Side-chain changes in a minibinder against a DUF7079 protein

The starting design was an 81-residue minibinder that laid its first and third helices against a largely helical surface of a DUF7079 domain-containing protein from Burkholderiaceae. All structures and effects on binding described here were computed, not measured, with each outcome reflecting how a structure prediction model judged the interface.

Target sequence: MADSVSARERRNCWLVMSDLFVDNEVDYKAVAEALVRDCPNMDCAELKRTLFEEVAPVLGTNGLTPAPSVWMGFDGDAVIRDVAERLTQQHLSFYRRVTGGIWSRMCRILFRSWWTELERELKTLGKA

Starting binder sequence: SREERLRDLYRRRAFLTERIEFWQEVLGRRPGAYNEELERRFAPYVDPDEDPGVEVVFILQDLGIFYVLISFLIERLERAQ

Predicted complex (target, then binder):
């Protein structure tokens, strides 16, 4: 039961955090509110790790260059599939674990300010 | 010269940008993002009947790594005076 709830919260986190990677201005307050609502048992450290190790590596190139047209949002089922598949492939492949680790560290550098803004809103809402 | 090296690096980064944008459209499948010109230009690299799935994610990771490295080199040359 607890493991099932935790797995659901993690998938909720993936979906909510995908909104950080759209082409328009990010509403960090709205994202933080959704994280508090949909991920009540994930603290800031877990949210930070999930962002940089799981979500950003899948979606982060969207933040490097502008899209050819307005990007309104990601397909939620595709986000879940792609994050889960990346994590699975890292378990099965040494080379993908190594290159994925490098990319995750680069994402932590590239998107550090996005986390800073989000953390500010999370702390305002009382998240630990 | 420094200017020649910077011009080459900018050209390489622009190429990476184009490749990243192409694979992002394959991965995202977002409404209105993909157009006929991009499809014709990059069709030899994408099988439209196959969902490349996780391979596109790893292609984008590699491109992202190179984009960041090129950007770092550009920054260092711009600062070198």
């Amino acid at each position: 039961m607890a493991d099932s709830v935790s797995a659901r919260e993690r998938r909720n986190c993936w979906l909510v955090m995908s909104d950080l990677f759209v082409d328009n201005e990010v509403d960090y307050k709205a994202v933080a509110e959704a994280l508090v609502r949909d991920c009540p048992n994930m603290d800031c450290a877990e949210l930070k790790r999930t962002l940089f190790e799981e979500v950003a590596p899948v979606l982060g190139t969207n933040g490097l260059t502008p899209a050819p047209s307005v990007w309104m949002g990601f397909d939620g089922d595709a986000v879940i599939r792609d994050v889960a598949e990346r994590l699975t492939q890292q378990h099965l492949s040494f080379y993908r674990r190594v290159t994925g680790g490098i990319w995750s560290r680069m994402c932590r550098i590239l998107f550090r300010s996005w986390w800073t803004e989000l953390e500010r809103e999370l702390k305002t809402l009382g998240k630990a | 010269s420094r200017e020649e090296r910077l011009r080459d690096l900018y050209r390489r980064r622009a190429f990476l940008t184009e490749r990243i944008e192409f694979w992002q459209e394959v991965l995202g499948r977002r409404p209105g993002a993909y157009n006929e010109e991009l499809e014709r230009r990059f069709a030899p690299y994408v099988d439209p009947d196959e969902d490349p799935g996780v391979e596109v994610v790893f292609i984008l990771q590699d491109l992202g790594i190179f984009y960041v490295l090129i950007s770092f080199l550009i920054e260092r040359l711009e600062r070198a005076q």

On binder helix 1, Thr17 and Glu21 rested on target Thr65, and Gln24 hydrogen-bonded to target Thr61. On helix 3, Glu55 formed a salt bridge with target Arg96, Phe58 lay against target Arg86, Gln89 and Arg96, and Gln61 hydrogen-bonded to target Arg86. Further along, binder Ile65, Val68 and Leu69 covered a hydrophobic patch formed by target Ile102, Trp103, Met106 and Leu110. Each mutant of the binder was made from, and compared with, the best design so far, called the baseline.

The G64D mutant was predicted to bind far worse than the starting design. Binder Gly64, on helix 3, had only grazed target Thr61, Leu64 and Trp103, and with aspartate there the binder could not be placed reliably. A plausible reason was the cost of stripping water from a carboxylate in such largely nonpolar surroundings. Glycine stayed.

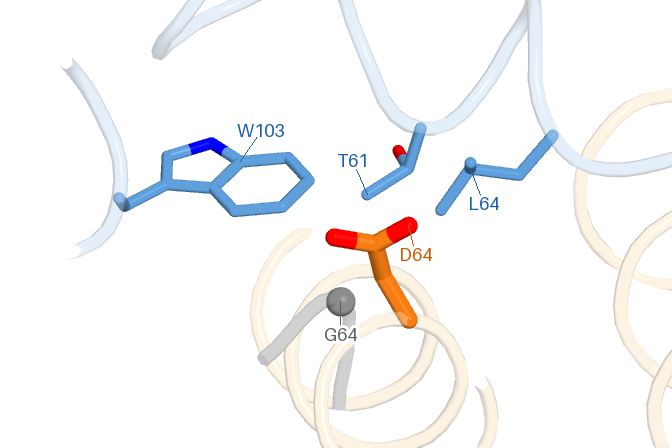
G64D laid onto the earlier pose, with the old side chain in gray, the new one in orange, and target Thr61, Leu64 and Trp103 in blue. Each close-up shows one of several predicted models, with close polar atoms joined by dashes; only those that persist from model to model count as bonds in the text.

P31Y was predicted to improve binding and became the baseline. Binder Pro31, at the end of helix 1, had made no consistent contact. The tyrosine lay against target Leu59, Phe74, Ala78, Val79 and Asp82 and hydrogen-bonded to Asp82, so it appeared to suit a hydrophobic site with a polar edge. The pose also shifted. Binder Arg30 left target Trp71 and formed a salt bridge with Asp82, though near the like charge of target Arg81, while binder Glu21 and Gln61 lost their packing against target Thr65 and Arg86, respectively.

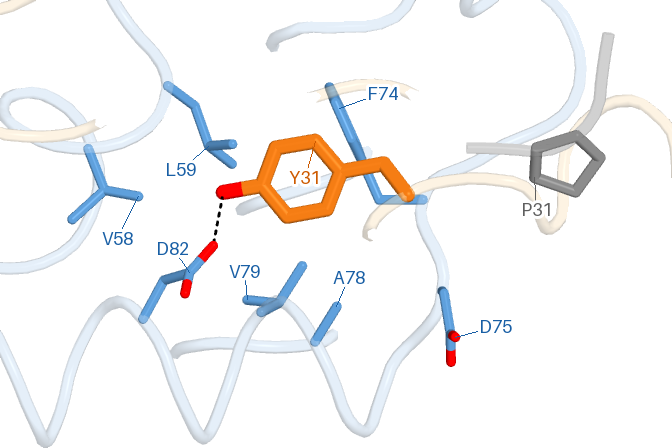
P31Y, with the old binder laid onto the new pose, beside target Leu59, Phe74, Ala78, Val79 and Asp82.

With Q61K, predicted binding was much weaker, and the change was dropped. Binder Gln61, on helix 3, had hydrogen-bonded to target Arg86 and Thr99 while resting on Trp103. The mutant gave no trustworthy pose. Lysine cannot accept a hydrogen bond as an amide can, and it would probably have brought a positive charge close to the target's arginine.

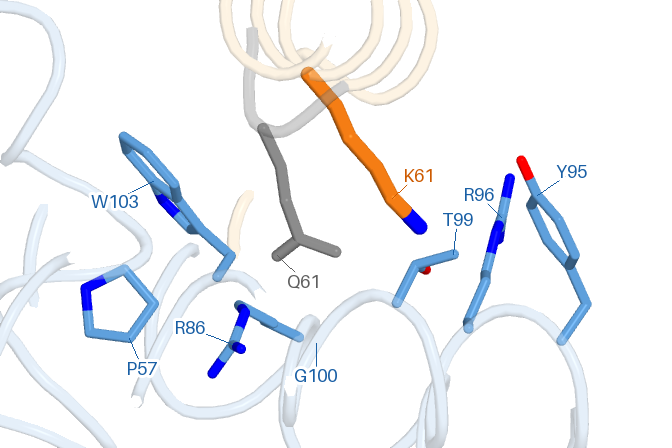
Q61K superimposed on the earlier pose, among target Arg86, Arg96, Thr99 and Trp103.

G32A was predicted to impair binding severely. Binder Gly32, in the loop after helix 1, had merely brushed target Asp75, and the mutant could not be positioned with confidence, so contacts did not explain the result. The loop may have needed a backbone conformation that is easy only for glycine, which was retained.

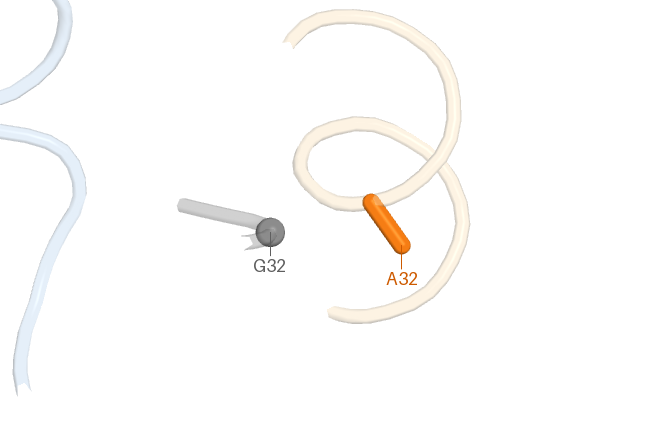
G32A laid onto the earlier pose, with no target residue near enough to be drawn.

The Y31V mutant was predicted to bind far worse, and its placement on the target was uncertain. Binder Tyr31 had spanned target Leu59, Phe74, Ala78 and Val79 and hydrogen-bonded to Asp82. Valine is hydrophobic but short and has no hydroxyl, so it presumably could neither fill the site nor serve its polar edge. Tyrosine remained.

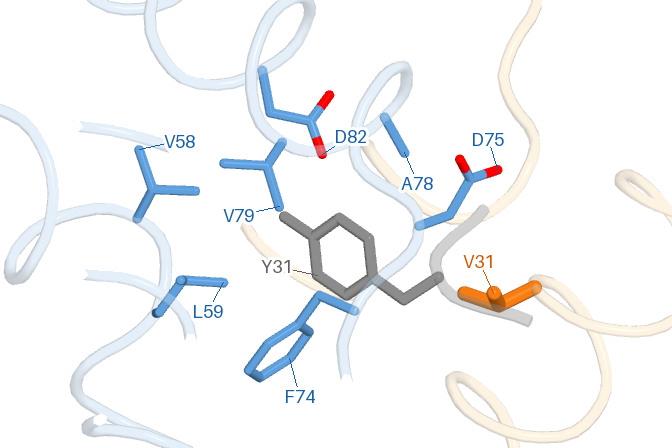
Y31V overlaid on the earlier pose, with target Leu59, Phe74, Ala78, Val79 and Asp82.

D62L was predicted to weaken binding greatly and was not kept. Binder Asp62, on helix 3, had been in only marginal contact with target Tyr95 and Thr99. Leucine settled against Thr99, and binder Glu21 and Gln24 gained contacts with target Thr65. However, binder Phe58 came away from target Arg86 and Gln89, and binder Tyr67 from target Leu64. These losses along helix 3 may have outweighed the gains.

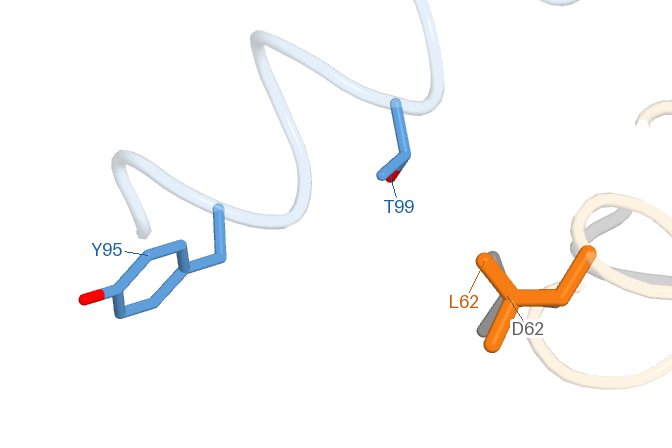
D62L next to target Tyr95 and Thr99.

G64Q left predicted binding about the same, and the baseline stood. Where glycine had scarcely met the target, glutamine hydrogen-bonded to target Thr61 and leaned on Trp103. Binder helix 1 gained contacts with target Pro66 and Trp71, while helix 3 lost contacts with target Leu64 and Leu110. Since this larger, neutral side chain was tolerated, the earlier aspartate had probably been penalized for its charge or shape more than its bulk.

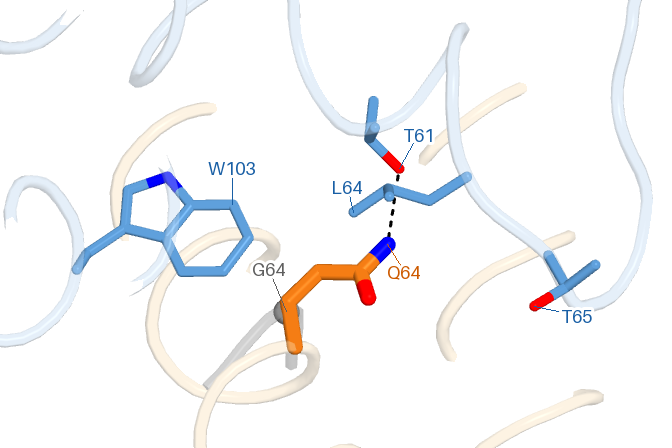
G64Q with target Thr61, Leu64, Thr65 and Trp103.

Predicted binding was far weaker with Q24W, which was discarded. Binder Gln24, on helix 1, had hydrogen-bonded to the backbone of target Thr61 and lain against Asn62. No dependable pose emerged for the mutant. The large, rigid indole was likely a poor match for a site that had held a slim, flexible amide.

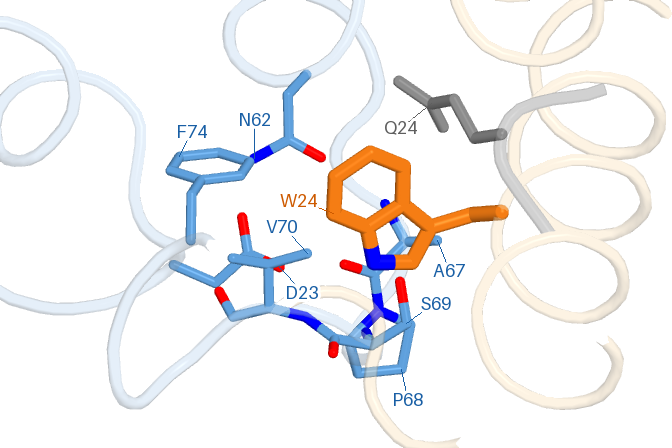
Q24W laid onto the earlier pose, near target Asn62, Ala67, Pro68, Val70 and Phe74.

Q24A was also predicted to bind far worse, again without a reliable pose. Alanine is small and favors helices, so crowding was an unlikely cause, but it could not replace the amide's contacts with target Thr61 and Asn62. Together, the two mutants suggested that the position needed a polar group of suitable reach. Glutamine stayed.

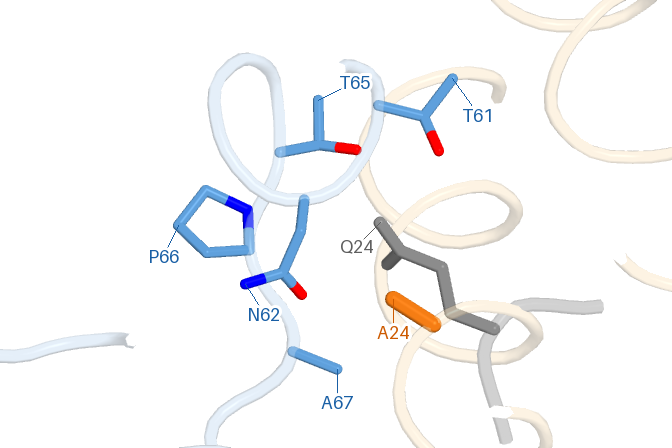
Q24A superimposed on the earlier pose, with target Thr61, Asn62 and Thr65.

T17Y made no appreciable difference to predicted binding and was not carried forward. Binder Thr17, on helix 1, had touched target Thr65, and tyrosine extended that contact to Pro66 in the same target loop. Binder Arg30 also gained packing against target Asp82. Aromatic rings often stack well on proline, but here the added contact brought no evident benefit.

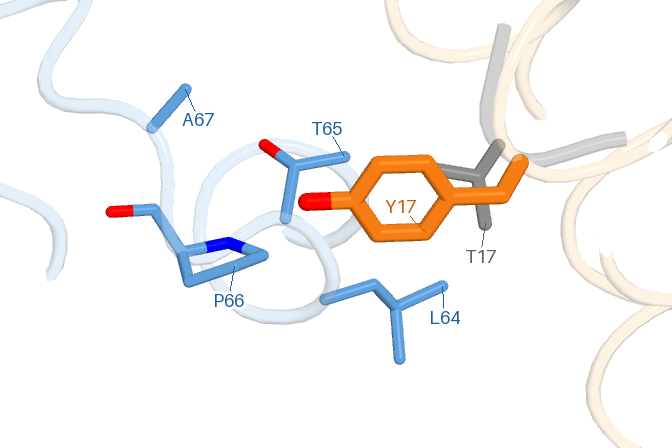
T17Y beside target Leu64, Thr65, Pro66 and Ala67.

L27K was predicted to strengthen binding, making P31Y+L27K the baseline. Binder Leu27, on helix 1, had only skimmed target Asp82. Lysine donated hydrogen bonds to the backbone of target Val58 and to Thr61 and Asn62, so its advantage seemed to come from reaching neutral polar groups that leucine could not engage. In addition, binder Ala33 came to rest on target Trp71 and Phe74, and binder Glu21 returned to target Thr65.

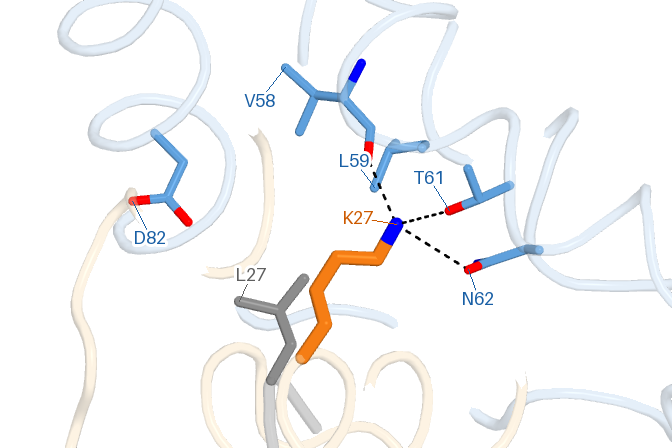
L27K among target Val58, Thr61, Asn62 and Asp82.

The T17Q mutant was predicted to bind better, and the baseline became P31Y+L27K+T17Q. Binder Thr17 had by then been touching target Thr65 and Pro66, whereas glutamine touched only Pro66, so the local contacts did not account for the gain. Farther away, binder Tyr31 exchanged target Leu59 for Trp71, binder Phe58 reached target Gln90, and binder Ala33 left target Phe74. Binder Arg30 also no longer sat near target Arg81, which may have eased a repulsion.

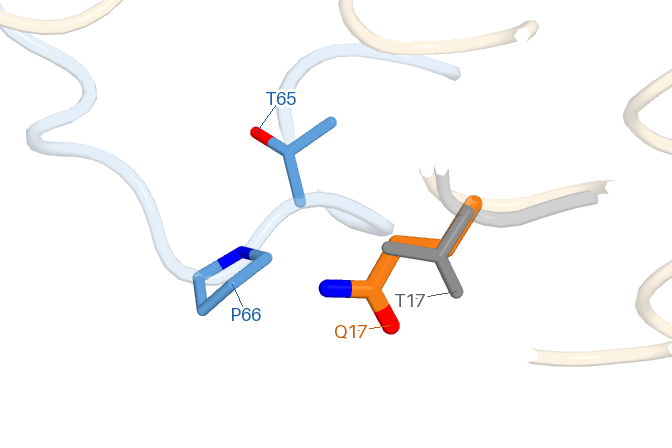
T17Q with target Thr65 and Pro66.

D62L, made on this newer baseline, was again predicted to impair binding severely and was set aside. Binder Asp62 had now been hydrogen-bonding to target Tyr95, and leucine traded that bond for packing against Thr99. Binder Gln24 and Gln61 gained hydrogen bonds, but binder Tyr31 and Ala33 lost target Trp71, and the backbone hydrogen bond between binder Tyr34 and target Met72 disappeared. In both backgrounds, leucine's local contact came with losses elsewhere.

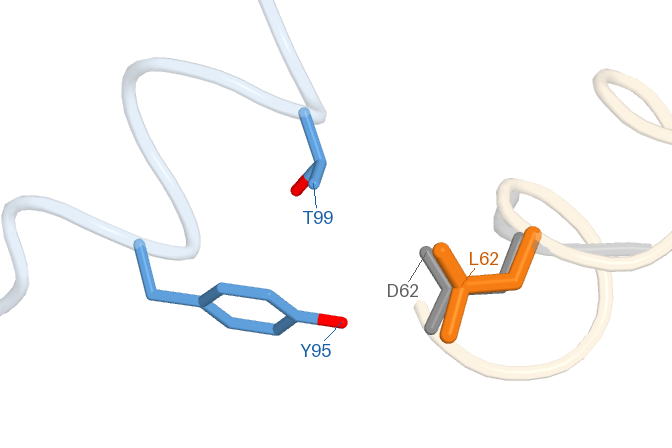
D62L in the newer baseline, beside target Tyr95 and Thr99.

The reversion K27L was predicted to weaken binding. Binder Lys27 had hydrogen-bonded to target Thr61 and the Val58 backbone and had lain against Trp71. Leucine made only glancing contact with target Val58 and Asp82, and binder Gln24 and Tyr31 lost packing against target Thr61 and Trp71, respectively. This supported the inference that lysine's polar tip mattered, and lysine was kept.

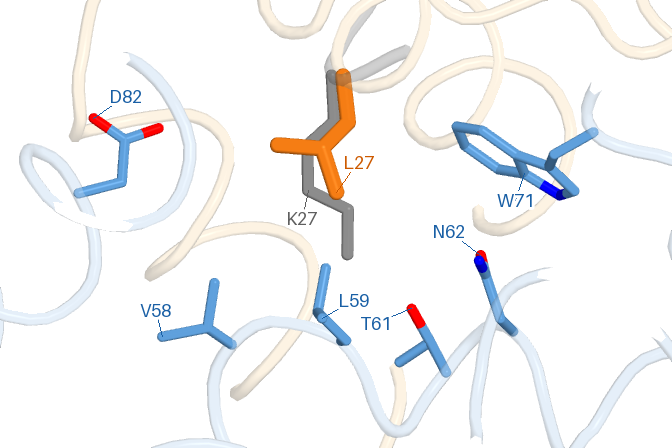
K27L with target Val58, Thr61, Asn62, Trp71 and Asp82.

With F58S, predicted binding was much weaker. The ring of binder Phe58, on helix 3, had covered target Arg86, Gln89, Gln90 and Arg96, whose long side chains offer packing surface despite their polar ends. Serine hardly reached Arg96. Binder Val54 also lost target Arg86, and binder Tyr31 and Tyr34 lost interactions with target Trp71 and Met72. New hydrogen bonds from binder Gln24 apparently did not compensate, and phenylalanine remained.

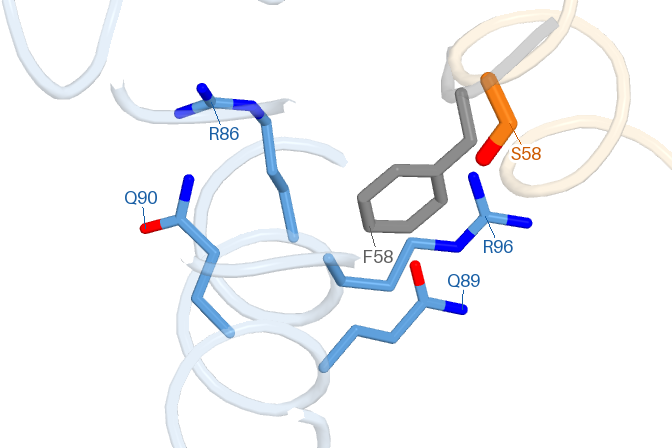
F58S facing target Arg86, Gln89, Gln90 and Arg96.

The K27R mutant was predicted to bind worse and was not adopted. Arginine preserved the charge and the hydrogen bond to the backbone of target Val58, but bonded to Asn62 in place of Thr61. Target Trp71 lost its contacts with binder positions 27, 31 and 33, and binder Phe58 lost target Gln90. Positive charge alone therefore seemed insufficient, with the broad guanidinium perhaps fitting less well than lysine's compact tip.

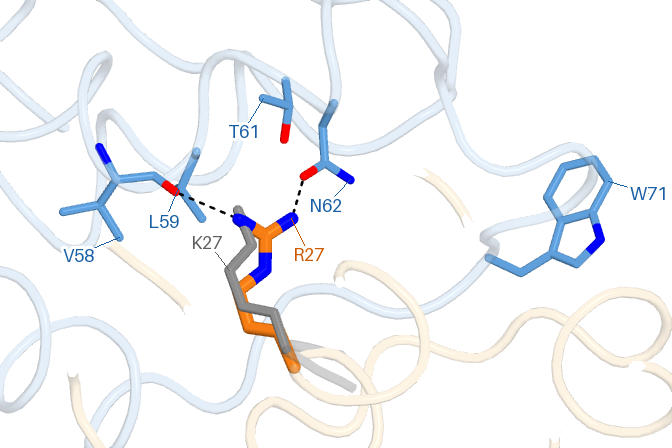
K27R among target Val58, Thr61, Asn62 and Trp71.

F58D was predicted to weaken binding greatly, leaving the baseline as it was. Aspartate formed a salt bridge with target Arg96 but gave up the ring's packing across target Arg86, Gln89, Gln90 and Arg96. As with serine, binder Val54 lost target Arg86 and binder Tyr34 lost its backbone bond to target Met72. Although this patch was positively charged, broad contact appeared to be worth more there than a complementary charge.

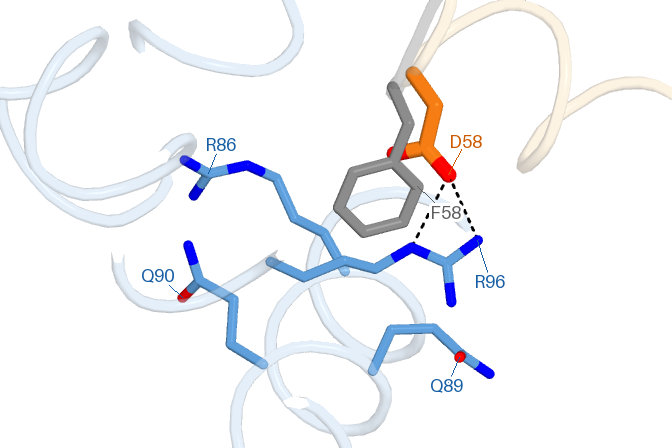
F58D facing target Arg86, Gln89, Gln90 and Arg96.

A33G was predicted to impair binding, so alanine stayed. Binder Ala33, in the loop after helix 1, had rested on target Trp71, which glycine only grazed. Binder Tyr31 exchanged target Trp71 for Leu59, and the backbone bond from binder Tyr34 to target Met72 was lost. The methyl group may have both supplied contact and steadied the loop.

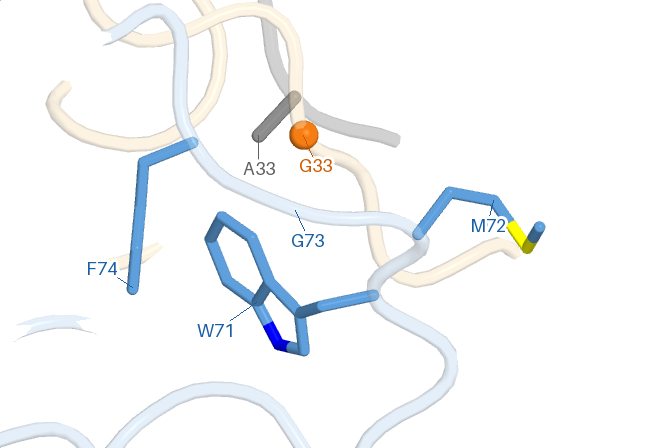
A33G beside target Trp71, Met72, Gly73 and Phe74.

Predicted binding was weaker with Q24H, and the change was not kept. Like binder Gln24, histidine lay against and hydrogen-bonded to target Thr61 and Asn62, and it also bonded to their backbones, so local contacts did not explain the decline. Elsewhere, binder Tyr31, Tyr34 and Phe58 lost interactions with target Trp71, Met72 and Gln90, respectively, and binder Arg30 approached target Arg81. Accommodating the ring may have disturbed the wider fit.

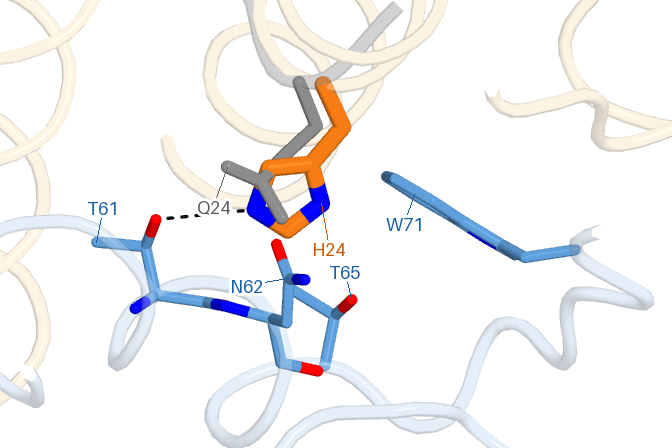
Q24H with target Thr61, Asn62, Thr65 and Trp71.

The best design overall was P31Y+L27K+T17Q. It was predicted to bind far better than the starting design, and its interface was modelled with confidence.

Final binder sequence: SREERLRDLYRRRAFLQERIEFWQEVKGRRYGAYNEELERRFAPYVDPDEDPGVEVVFILQDLGIFYVLISFLIERLERAQ

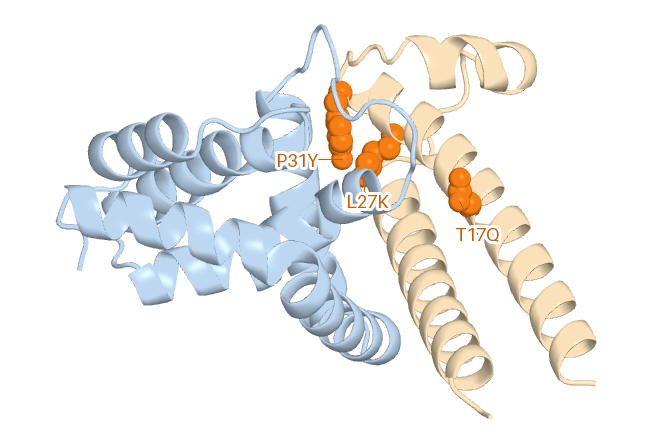
The whole final complex, with the target in pale blue, the binder in pale orange, and the side chains changed by P31Y+L27K+T17Q as orange spheres.

On binder helix 1, the predictions favored tyrosine at position 31, covering target Trp71, Phe74, Ala78 and Val79 and hydrogen-bonding to Asp82. They favored slender hydrogen-bonding side chains, binder Gln24 and Lys27, around target Val58, Thr61 and Asn62, and glutamine at binder position 17 for less clear reasons. In the binder loop, Gly32 and Ala33 were preferred, probably helping it lie against target Trp71 and Met72. On helix 3, the preference was for a broad aromatic ring at 58, a neutral amide at 61 and aspartate at 62, with glycine or glutamine tolerated at 64. Binder Ile65, Val68 and Leu69 still covered the hydrophobic patch around target Met106, although they were never varied.

The predictions disfavored shrinking binder positions 24, 31, 33 or 58, placing tryptophan or histidine at 24, and using leucine or arginine at 27. They also went against alanine at 32, lysine at 61, leucine at 62 and aspartate at 64. A new hydrogen bond, salt bridge or hydrophobic contact did not by itself ensure stronger predicted binding, and had to be weighed against what the rest of the interface lost.